The target was a molybdopterin oxidoreductase from Bacteroidota, or possibly one domain of it.

Target sequence: MHIGHYIELVHKGHQDLAEALRKVALHHVVEPDIVANCTMLATWSDQLVLDLQPFVDYYGEEKDREPDRMKSILFVKPRTGGMGLLRDLHDLWLMSNEAELCCLVLKMAAMGLGDEALLSACNTMEKQTKRQTAWLLTRIKSAAPQTLIAAE

Starting minibinder sequence: MSKRERKIEEVLRVARSILRHIFRQIEALEDLLEFFEDDDGDPPDEFIDLIEAKIADLEDEKAEMEEVEEELEEALEEERR

The predicted pose of the binder on its target:
Amino acid sequence: MHIGHYIELVHKGHQDLAEALRKVALHHVVEPDIVANCTMLATWSDQLVLDLQPFVDYYGEEKDREPDRMKSILFVKPRTGGMGLLRDLHDLWLMSNEAELCCLVLKMAAMGLGDEALLSACNTMEKQTKRQTAWLLTRIKSAAPQTLIAAE
Amino acid sequence: MSKRERKIEEVLRVARSILRHIFRQIEALEDLLEFFEDDDGDPPDEFIDLIEAKIADLEDEKAEMEEVEEELEEALEEERR
Repeated sequence: MHIGHYIELVHKGHQDLAEALRKVALHHVVEPDIVANCTMLATWSDQLVLDLQPFVDYYGEEKDREPDRMKSILFVKPRTGGMGLLRDLHDLWLMSNEAELCCLVLKMAAMGLGDEALLSACNTMEKQTKRQTAWLLTRIKSAAPQTLIAAE
Repeated sequence: MSKRERKIEEVLRVARSILRHIFRQIEALEDLLEFFEDDDGDPPDEFIDLIEAKIADLEDEKAEMEEVEEELEEALEEERR
């Protein structure tokens, strides 16, 4: 069981998601709901990163992890318009959805170890990450028809 | 191809990408359930419950996105007439 691996994945995953949410907010300043919600969701990821740090310190041991270079280069260049926003929301959804799956695995590991502090952190993270994913999916659903209306 | 037709196709590609990811995740979780069924260990009912709850959530998201895909496919057909 590689519990430290999943702790480090989800810790890094939320660091990256917070950064990406802030970049998307900056790239779409004319969309007030994107700015407000992406900024708020980024603060949730910031808090989860802080909450996870003690577990990274206790369980973490990363020898063979390759840097996530693909995620580090996402959102560097602005994408614009309705399709640009839709593509940004899609990529954010991928990131948050991956974090949800890592959290599920970590939650099962915490239950198996009997680590109640880690399990409590996983329950909080599961709740917040599910809210992030749900909002992103809902916003994608609304953005798709708006993109079609603007076509012409 | 019209400008509107290209936009519908691009939106459809995003919807299909989400559906593919959801499908792969459901498959992976079902494989995990089968792994527990084949393992000599008796996994806690809590693990099975967690996995099944996640599959149910993903199936709900899949259904929502399938509705979007169907609407886009209809719009594409109308645009191509």

All structures and effects came from comparing computed models of the complex, and none was measured.

## Variant 1

V11I/S17K was predicted to bind far worse than the starting design, the initial parent. In the binder's first helix, Ile11 kept valine's contacts with target Leu86, Ala144 and Thr147 and added Met83 and Leu148. Lys17 lost serine's hydrogen bond to target His90. Crowding or the missing bond could have been responsible.

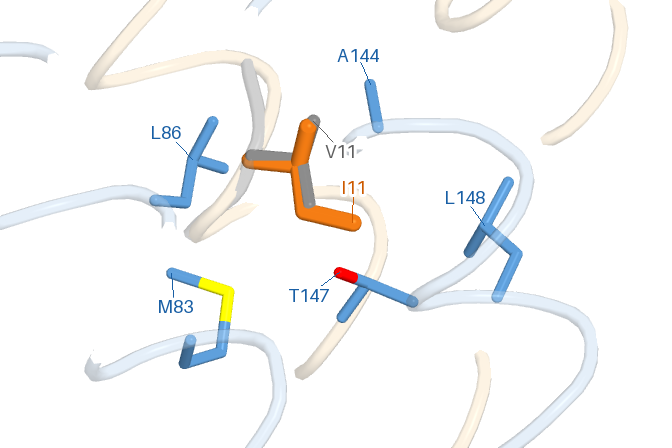
V11I near target Leu86, Ala144 and Thr147, with the old side chain gray, the new one orange and target residues blue. In every panel, a dashed line is a polar contact in that particular model; only those that persist from model to model count as bonds in the text.

## Variant 2

V14I/I18V left predicted binding about the same and was not kept. In the first helix, Ile14 added target Arg87 to its contacts with Leu86 and His90. The smaller Val18 held target Trp93 but lost His90, Leu137 and Ile140. The two changes may have offset each other.

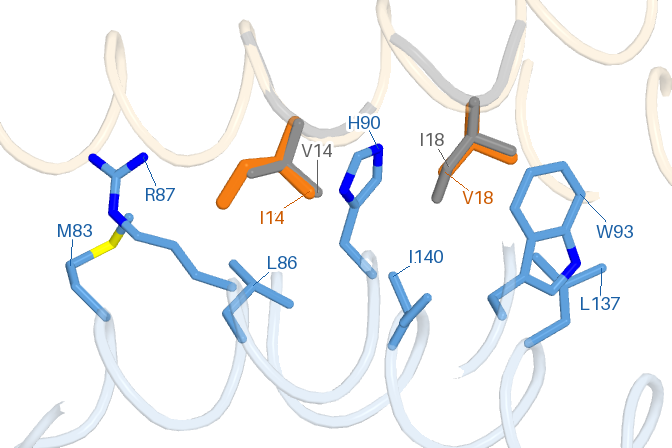
V14I and I18V with target Leu86, His90 and Trp93.

## Variant 3

E46Y/E64P underperformed the parent in silico. In the second helix, Tyr46 touched target Met111 as glutamate had, while Pro64 gave up a salt bridge to target Lys141. Binder Phe47 and Ile51 also lost hydrophobic contacts. Proline cannot donate a backbone hydrogen bond and may have disturbed the helix.

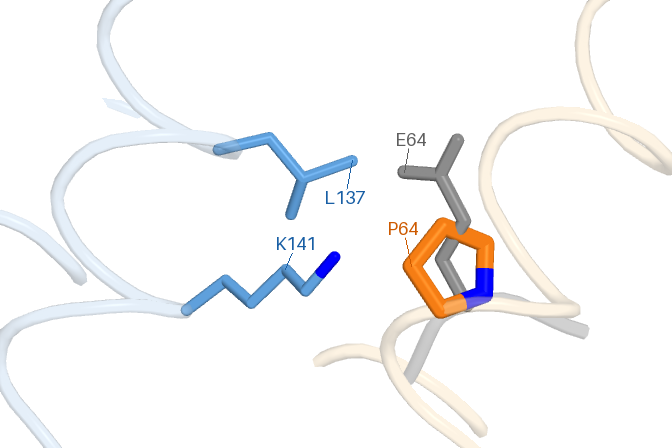
E64P beside target Leu137 and Lys141.

## Variant 4

R4Y/E61Y strengthened predicted binding and became the parent. Near the binder's N-terminus, Tyr4 lay against target Leu148, replacing arginine's hydrogen bond to that residue's backbone. In the second helix, Tyr61 covered target Thr133 as well as Leu137. Aromatic rings plausibly suited these largely nonpolar surfaces better than charges did, although neither replacement was tried alone.

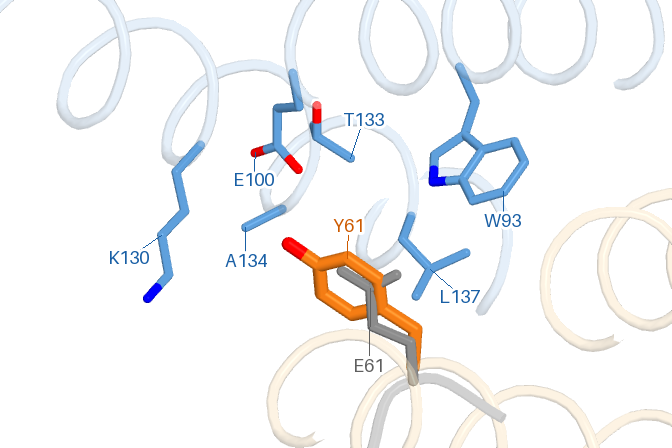
E61Y with target Thr133, Ala134 and Leu137.

## Variant 5

I18Y/I51T brought a large predicted loss, and the model could not place the binder reliably. Binder Ile18 had nestled among target His90, Trp93, Leu137 and Ile140, where tyrosine may have been too bulky. Threonine at position 51 put a polar group where isoleucine had met target Met108.

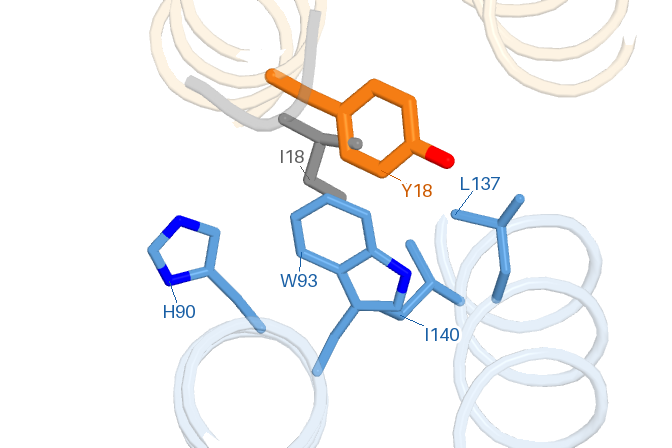
I18Y laid onto the parent's pose, with target His90, Trp93, Leu137 and Ile140.

## Variant 6

With L29W/L50R, predicted binding was far weaker and the binding geometry uncertain. Binder Leu29 had only grazed target Leu104, while Leu50 had rested on Leu104 and Lys107. Tryptophan may not have fitted, and arginine would have brought positive charge to a hydrophobic patch beside a lysine.

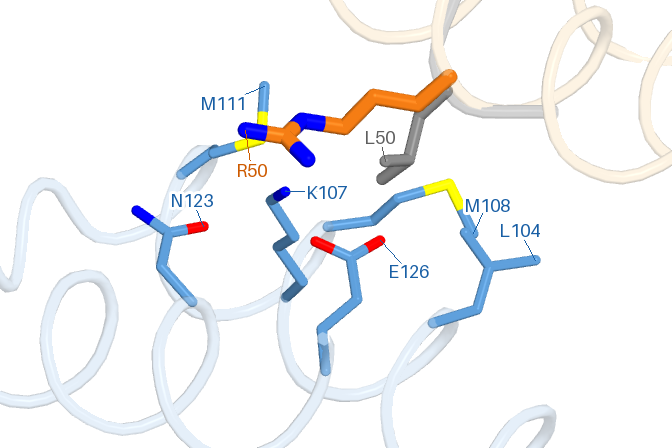
L50R laid onto the parent's pose, with target Leu104, Lys107 and Met108.

## Variant 7

E46M/F47H made little predicted difference, so the parent was retained. Binder Met46 preserved the contact with target Met111. His47 stayed against target Met108 and Met111 and added a hydrogen bond to the Met108 backbone, suggesting that a more polar ring could serve here.

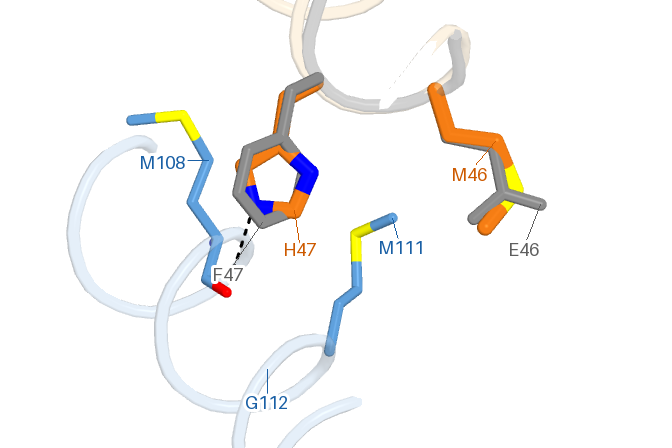
E46M and F47H beside target Met108 and Met111.

## Variant 8

I22L/L50G was predicted to weaken binding sharply. Binder Leu22 met target Trp93 just as isoleucine had. Gly50, however, lost target Lys107 and scarcely reached Leu104, and neighboring Ile51 lost target Met108. Removing a hydrophobic side chain, and loosening the helix with glycine, seemed the likelier cause.

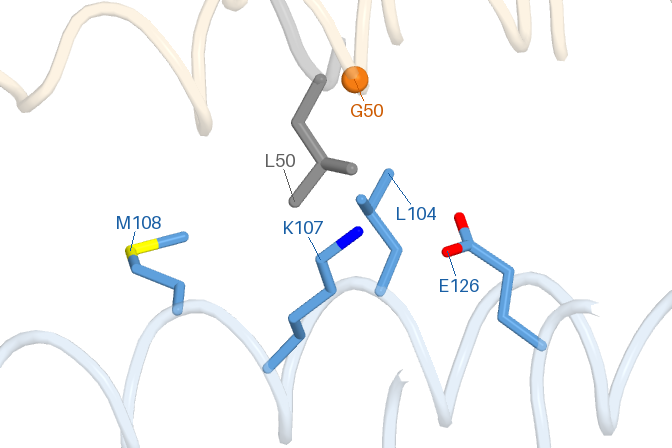
L50G with target Leu104, Lys107 and Met108.

## Variant 9

I22V/K54G fell far below the parent in silico, with no dependable placement on the target. Valine shortened the binder side chain facing target Trp93. Glycine removed Lys54, whose charged tip had paired with target Glu100 while its carbon chain lay along Leu101 and Leu104. Either change could have left a gap.

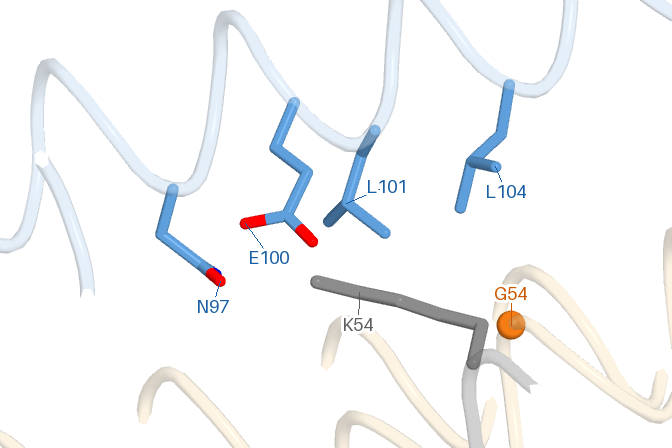
K54G near target Glu100, Leu101 and Leu104.

## Variant 10

M65I/L72K produced a large predicted loss. Late in the second helix, Ile65 kept methionine's contact with target Leu137, and Lys72 traded a marginal contact with target Leu148 for one with Ala144. Binder Ile8 lost Leu148 and Lys7 lost hydrogen bonds to the target backbone, suggesting that this end of the interface had shifted.

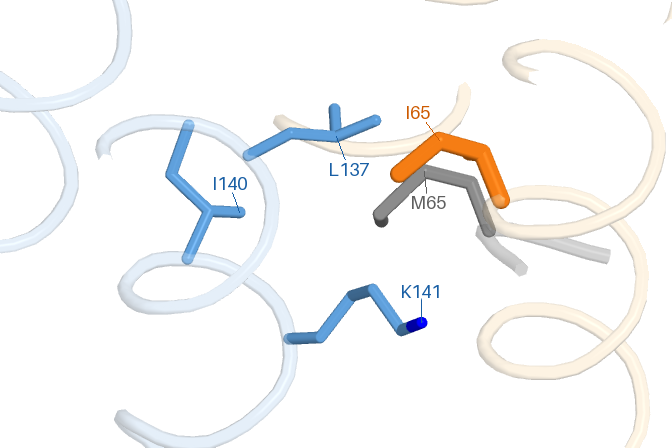
M65I with target Leu137, Ile140 and Lys141.

## Variant 11

Q25D/L50M outperformed the parent in silico and replaced it. Binder Asp25 kept glutamine's hydrogen bond to target Asn97 and its contact with Leu101. Met50 extended leucine's reach from target Leu104 and Lys107 to Met108 and Met111. The longer, flexible side chain probably filled this patch better, but its effect was not separated from that of Asp25.

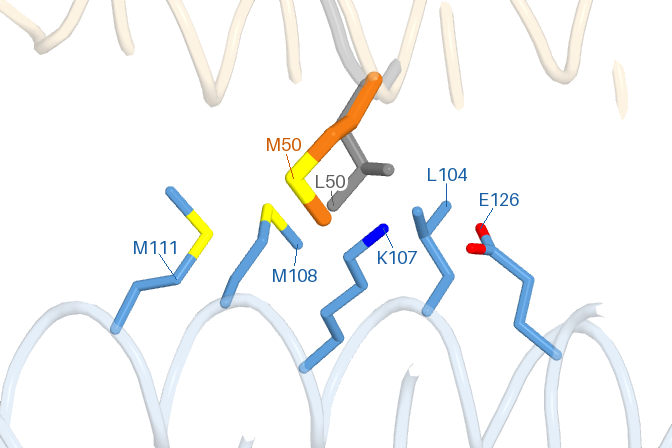
L50M among target Leu104, Lys107, Met108 and Met111.

## Variant 12

K7L/A63G was neutral for predicted binding and was set aside. Binder Leu7 lost lysine's salt bridge to target Glu152 and hydrogen bond to the Ala150 backbone, but kept Thr147 and Leu148 and gained Met83. Hydrophobic contact may have compensated. Binder position 63 had no consistent target contact before or after.

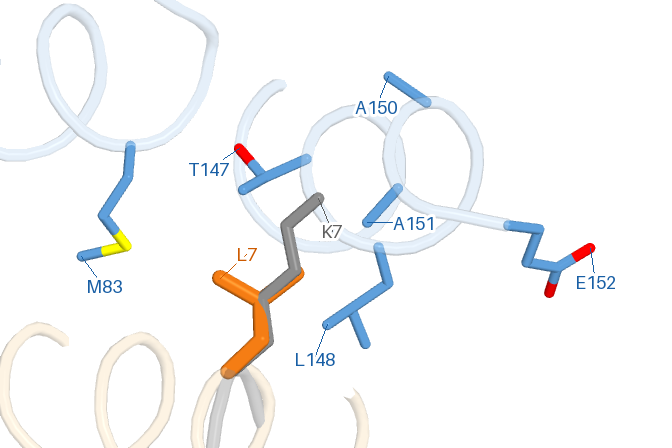
K7L with target Met83, Thr147, Leu148 and Glu152.

## Variant 13

S17D/E64D was predicted to bind about as well as the parent and was not adopted. Binder Asp17 preserved the hydrogen bond to target His90, which lysine had not. Asp64 exchanged a contact with target Leu137 for a salt bridge to Lys141, without evident benefit.

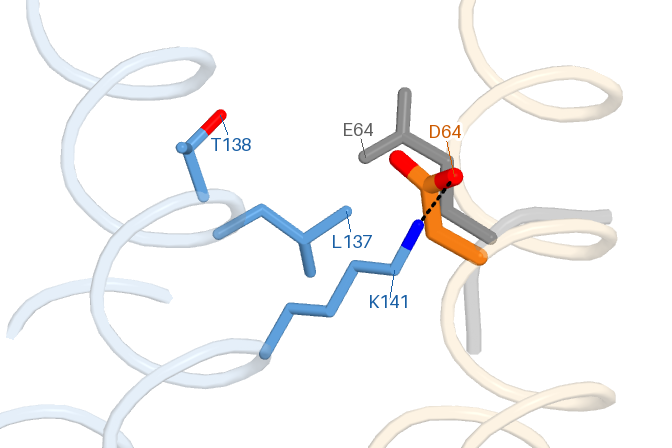
E64D near target Leu137 and Lys141.

## Variant 14

E10A/E64L gave no clear predicted change, and the parent stood. Binder Ala10 still touched target Met83 but lost the salt bridge to Arg87, while Leu64 leaned on target Lys141 instead of Leu137. Charge appeared dispensable at both binder positions.

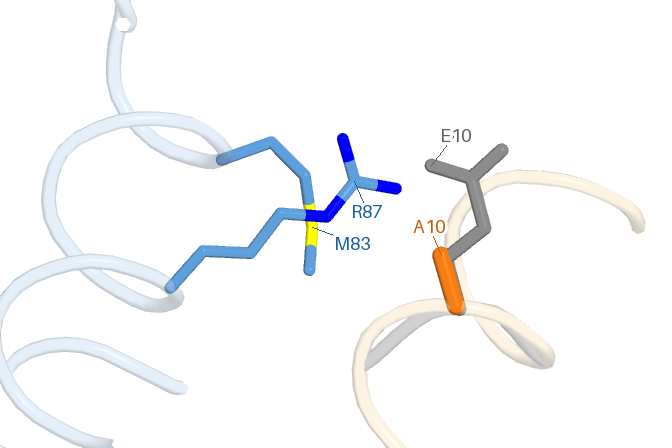
E10A beside target Met83 and Arg87.

## Variant 15

E10P/V11I was predicted to bind worse. Binder Pro10 lost the salt bridge to target Arg87, but so had the tolerated alanine. Ile11 retained valine's contacts, while binder Lys7 no longer lay against target Thr147 and Leu148. Helix distortion by proline or extra bulk at position 11 were both plausible causes.

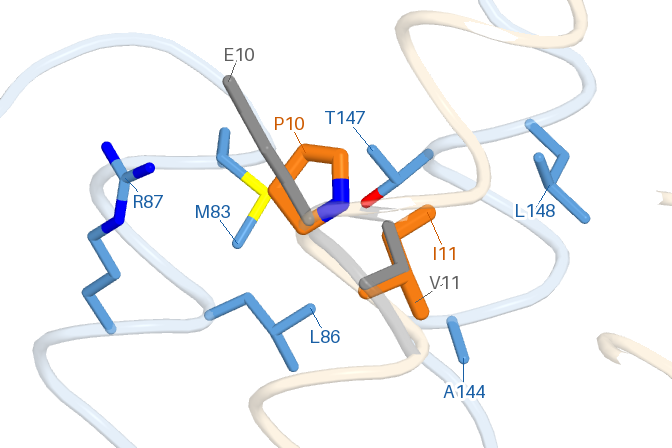
E10P and V11I with target Met83, Leu86, Arg87 and Thr147.

## Variant 16

I8Q/L29F underperformed by a wide margin in silico. Binder Gln8 still met target Leu148, though with a polar side chain. Phe29 pressed on target Leu101 and Leu104, which leucine had only brushed, and binder Lys54 lost its packing against target Glu100 and Leu101. The ring may have crowded this region, consistent with the earlier tryptophan variant.

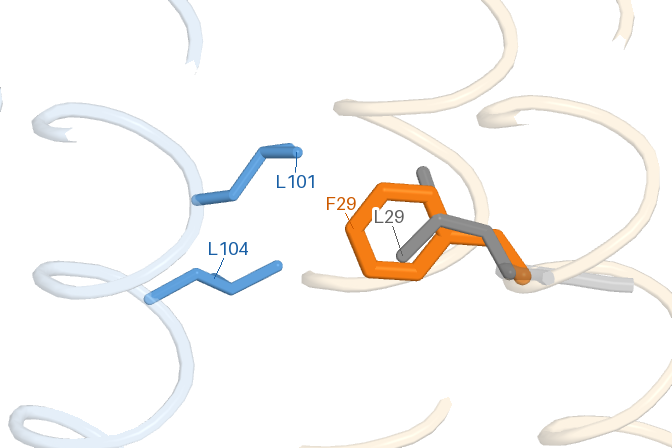
L29F against target Leu101 and Leu104.

## Variant 17

Predicted binding was much weaker for V11I/I51Q, and the binder settled in a different pose. Binder Ile11 lost steady contact with the target, and Gln51 hydrogen-bonded to target Asn37 instead of lying against Met108. Every variant with Ile11 or a polar residue at 51 had underperformed, so either could have contributed.

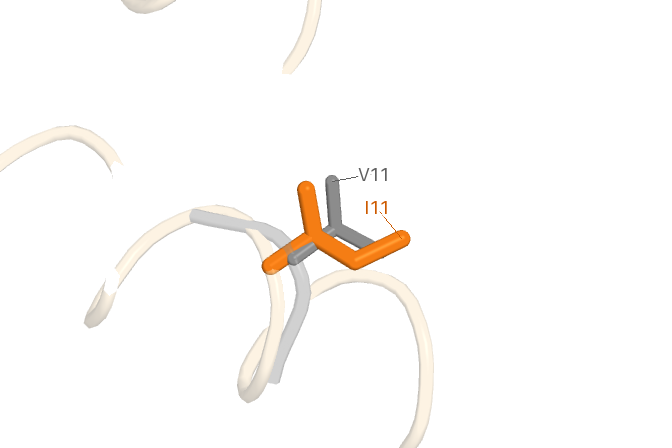
V11I with the old binder laid onto the new pose, where no target residue is close enough to be drawn.

## Variant 18

V14P/I51L matched the parent in silico and was not carried forward. Binder Pro14 kept valine's contacts with target Leu86 and His90, and the contacts did not explain why a helical proline was tolerated here. Leu51 left target Met108 and just grazed Leu104, suggesting that hydrophobic character mattered more than the exact contact.

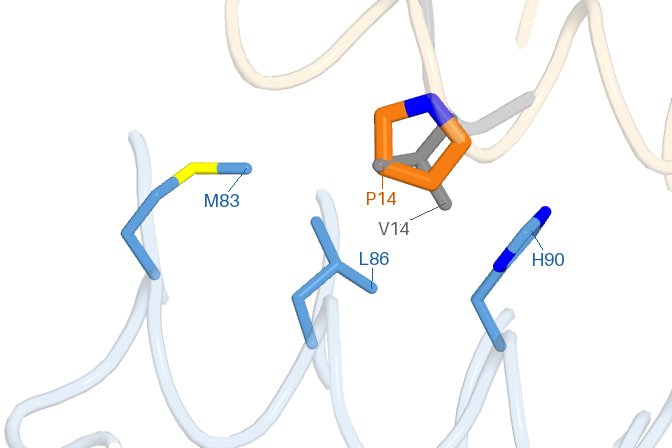
V14P with target Met83, Leu86 and His90.

## Variant 19

V14I/K54H left predicted binding essentially unchanged and was not kept. Binder Ile14 again reached target Arg87. His54 lost the salt bridge to target Glu100 and the contact with Leu101 but still lay against Glu100 and Leu104. Set beside the glycine variant, this suggested that bulk mattered more than charge at position 54.

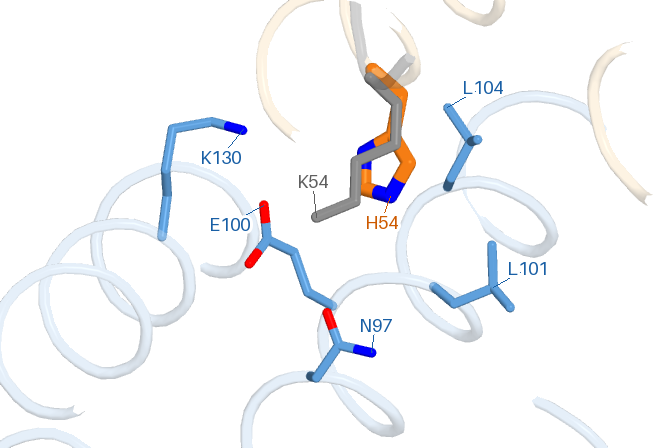
K54H near target Glu100, Leu101 and Leu104.

## Final design

The best design was variant 11, which carried R4Y/Q25D/L50M/E61Y. It was predicted to bind far better than the starting design, with a confidently modelled interface.

Final sequence: MSKYERKIEEVLRVARSILRHIFRDIEALEDLLEFFEDDDGDPPDEFIDMIEAKIADLEDYKAEMEEVEEELEEALEEERR

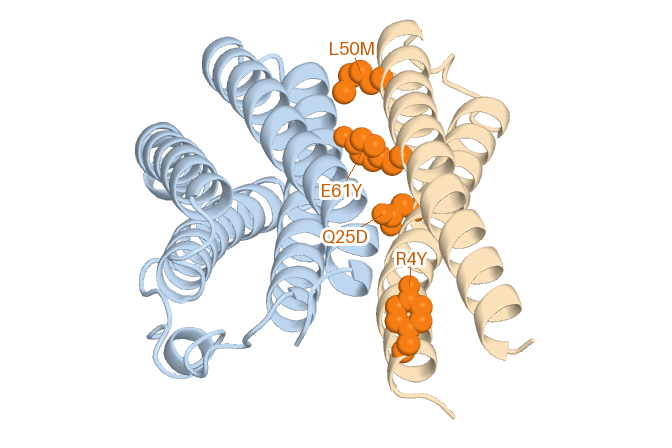
The final complex, with the target pale blue, the binder pale orange and side chains that differ from the start as orange spheres.

## What the predictions favored

Because replacements came in pairs, preferences at single positions were inferred. The predictions favored two binder helices covering a largely hydrophobic target surface. In the first, Tyr4 and Ile8 lay against target Leu148, and a compact Val11 fitted among Leu86, Ala144 and Thr147. Aliphatic residues at binder positions 14, 18 and 22 covered target Leu86, His90 and Trp93. Short hydrogen-bonding side chains suited position 17 (serine or aspartate, to target His90) and position 25 (aspartate, to target Asn97).

In the second helix, the models favored methionine at 50 across target Leu104, Lys107, Met108 and Met111, flanked by a ring at 47 and isoleucine or leucine at 51. Lysine or histidine at 54 covered target Glu100 and Leu104, and tyrosine at 61 covered Thr133, Ala134 and Leu137. Salt bridges from binder positions 7, 10, 54 and 64 appeared replaceable.

Predicted losses argued against extra bulk at binder positions 11, 18 and 29, polar residues at 8 and 51, and positive charge at 17, 50 and 72. Glycine at 50 or 54 and proline at 10 or 64 were also disfavored.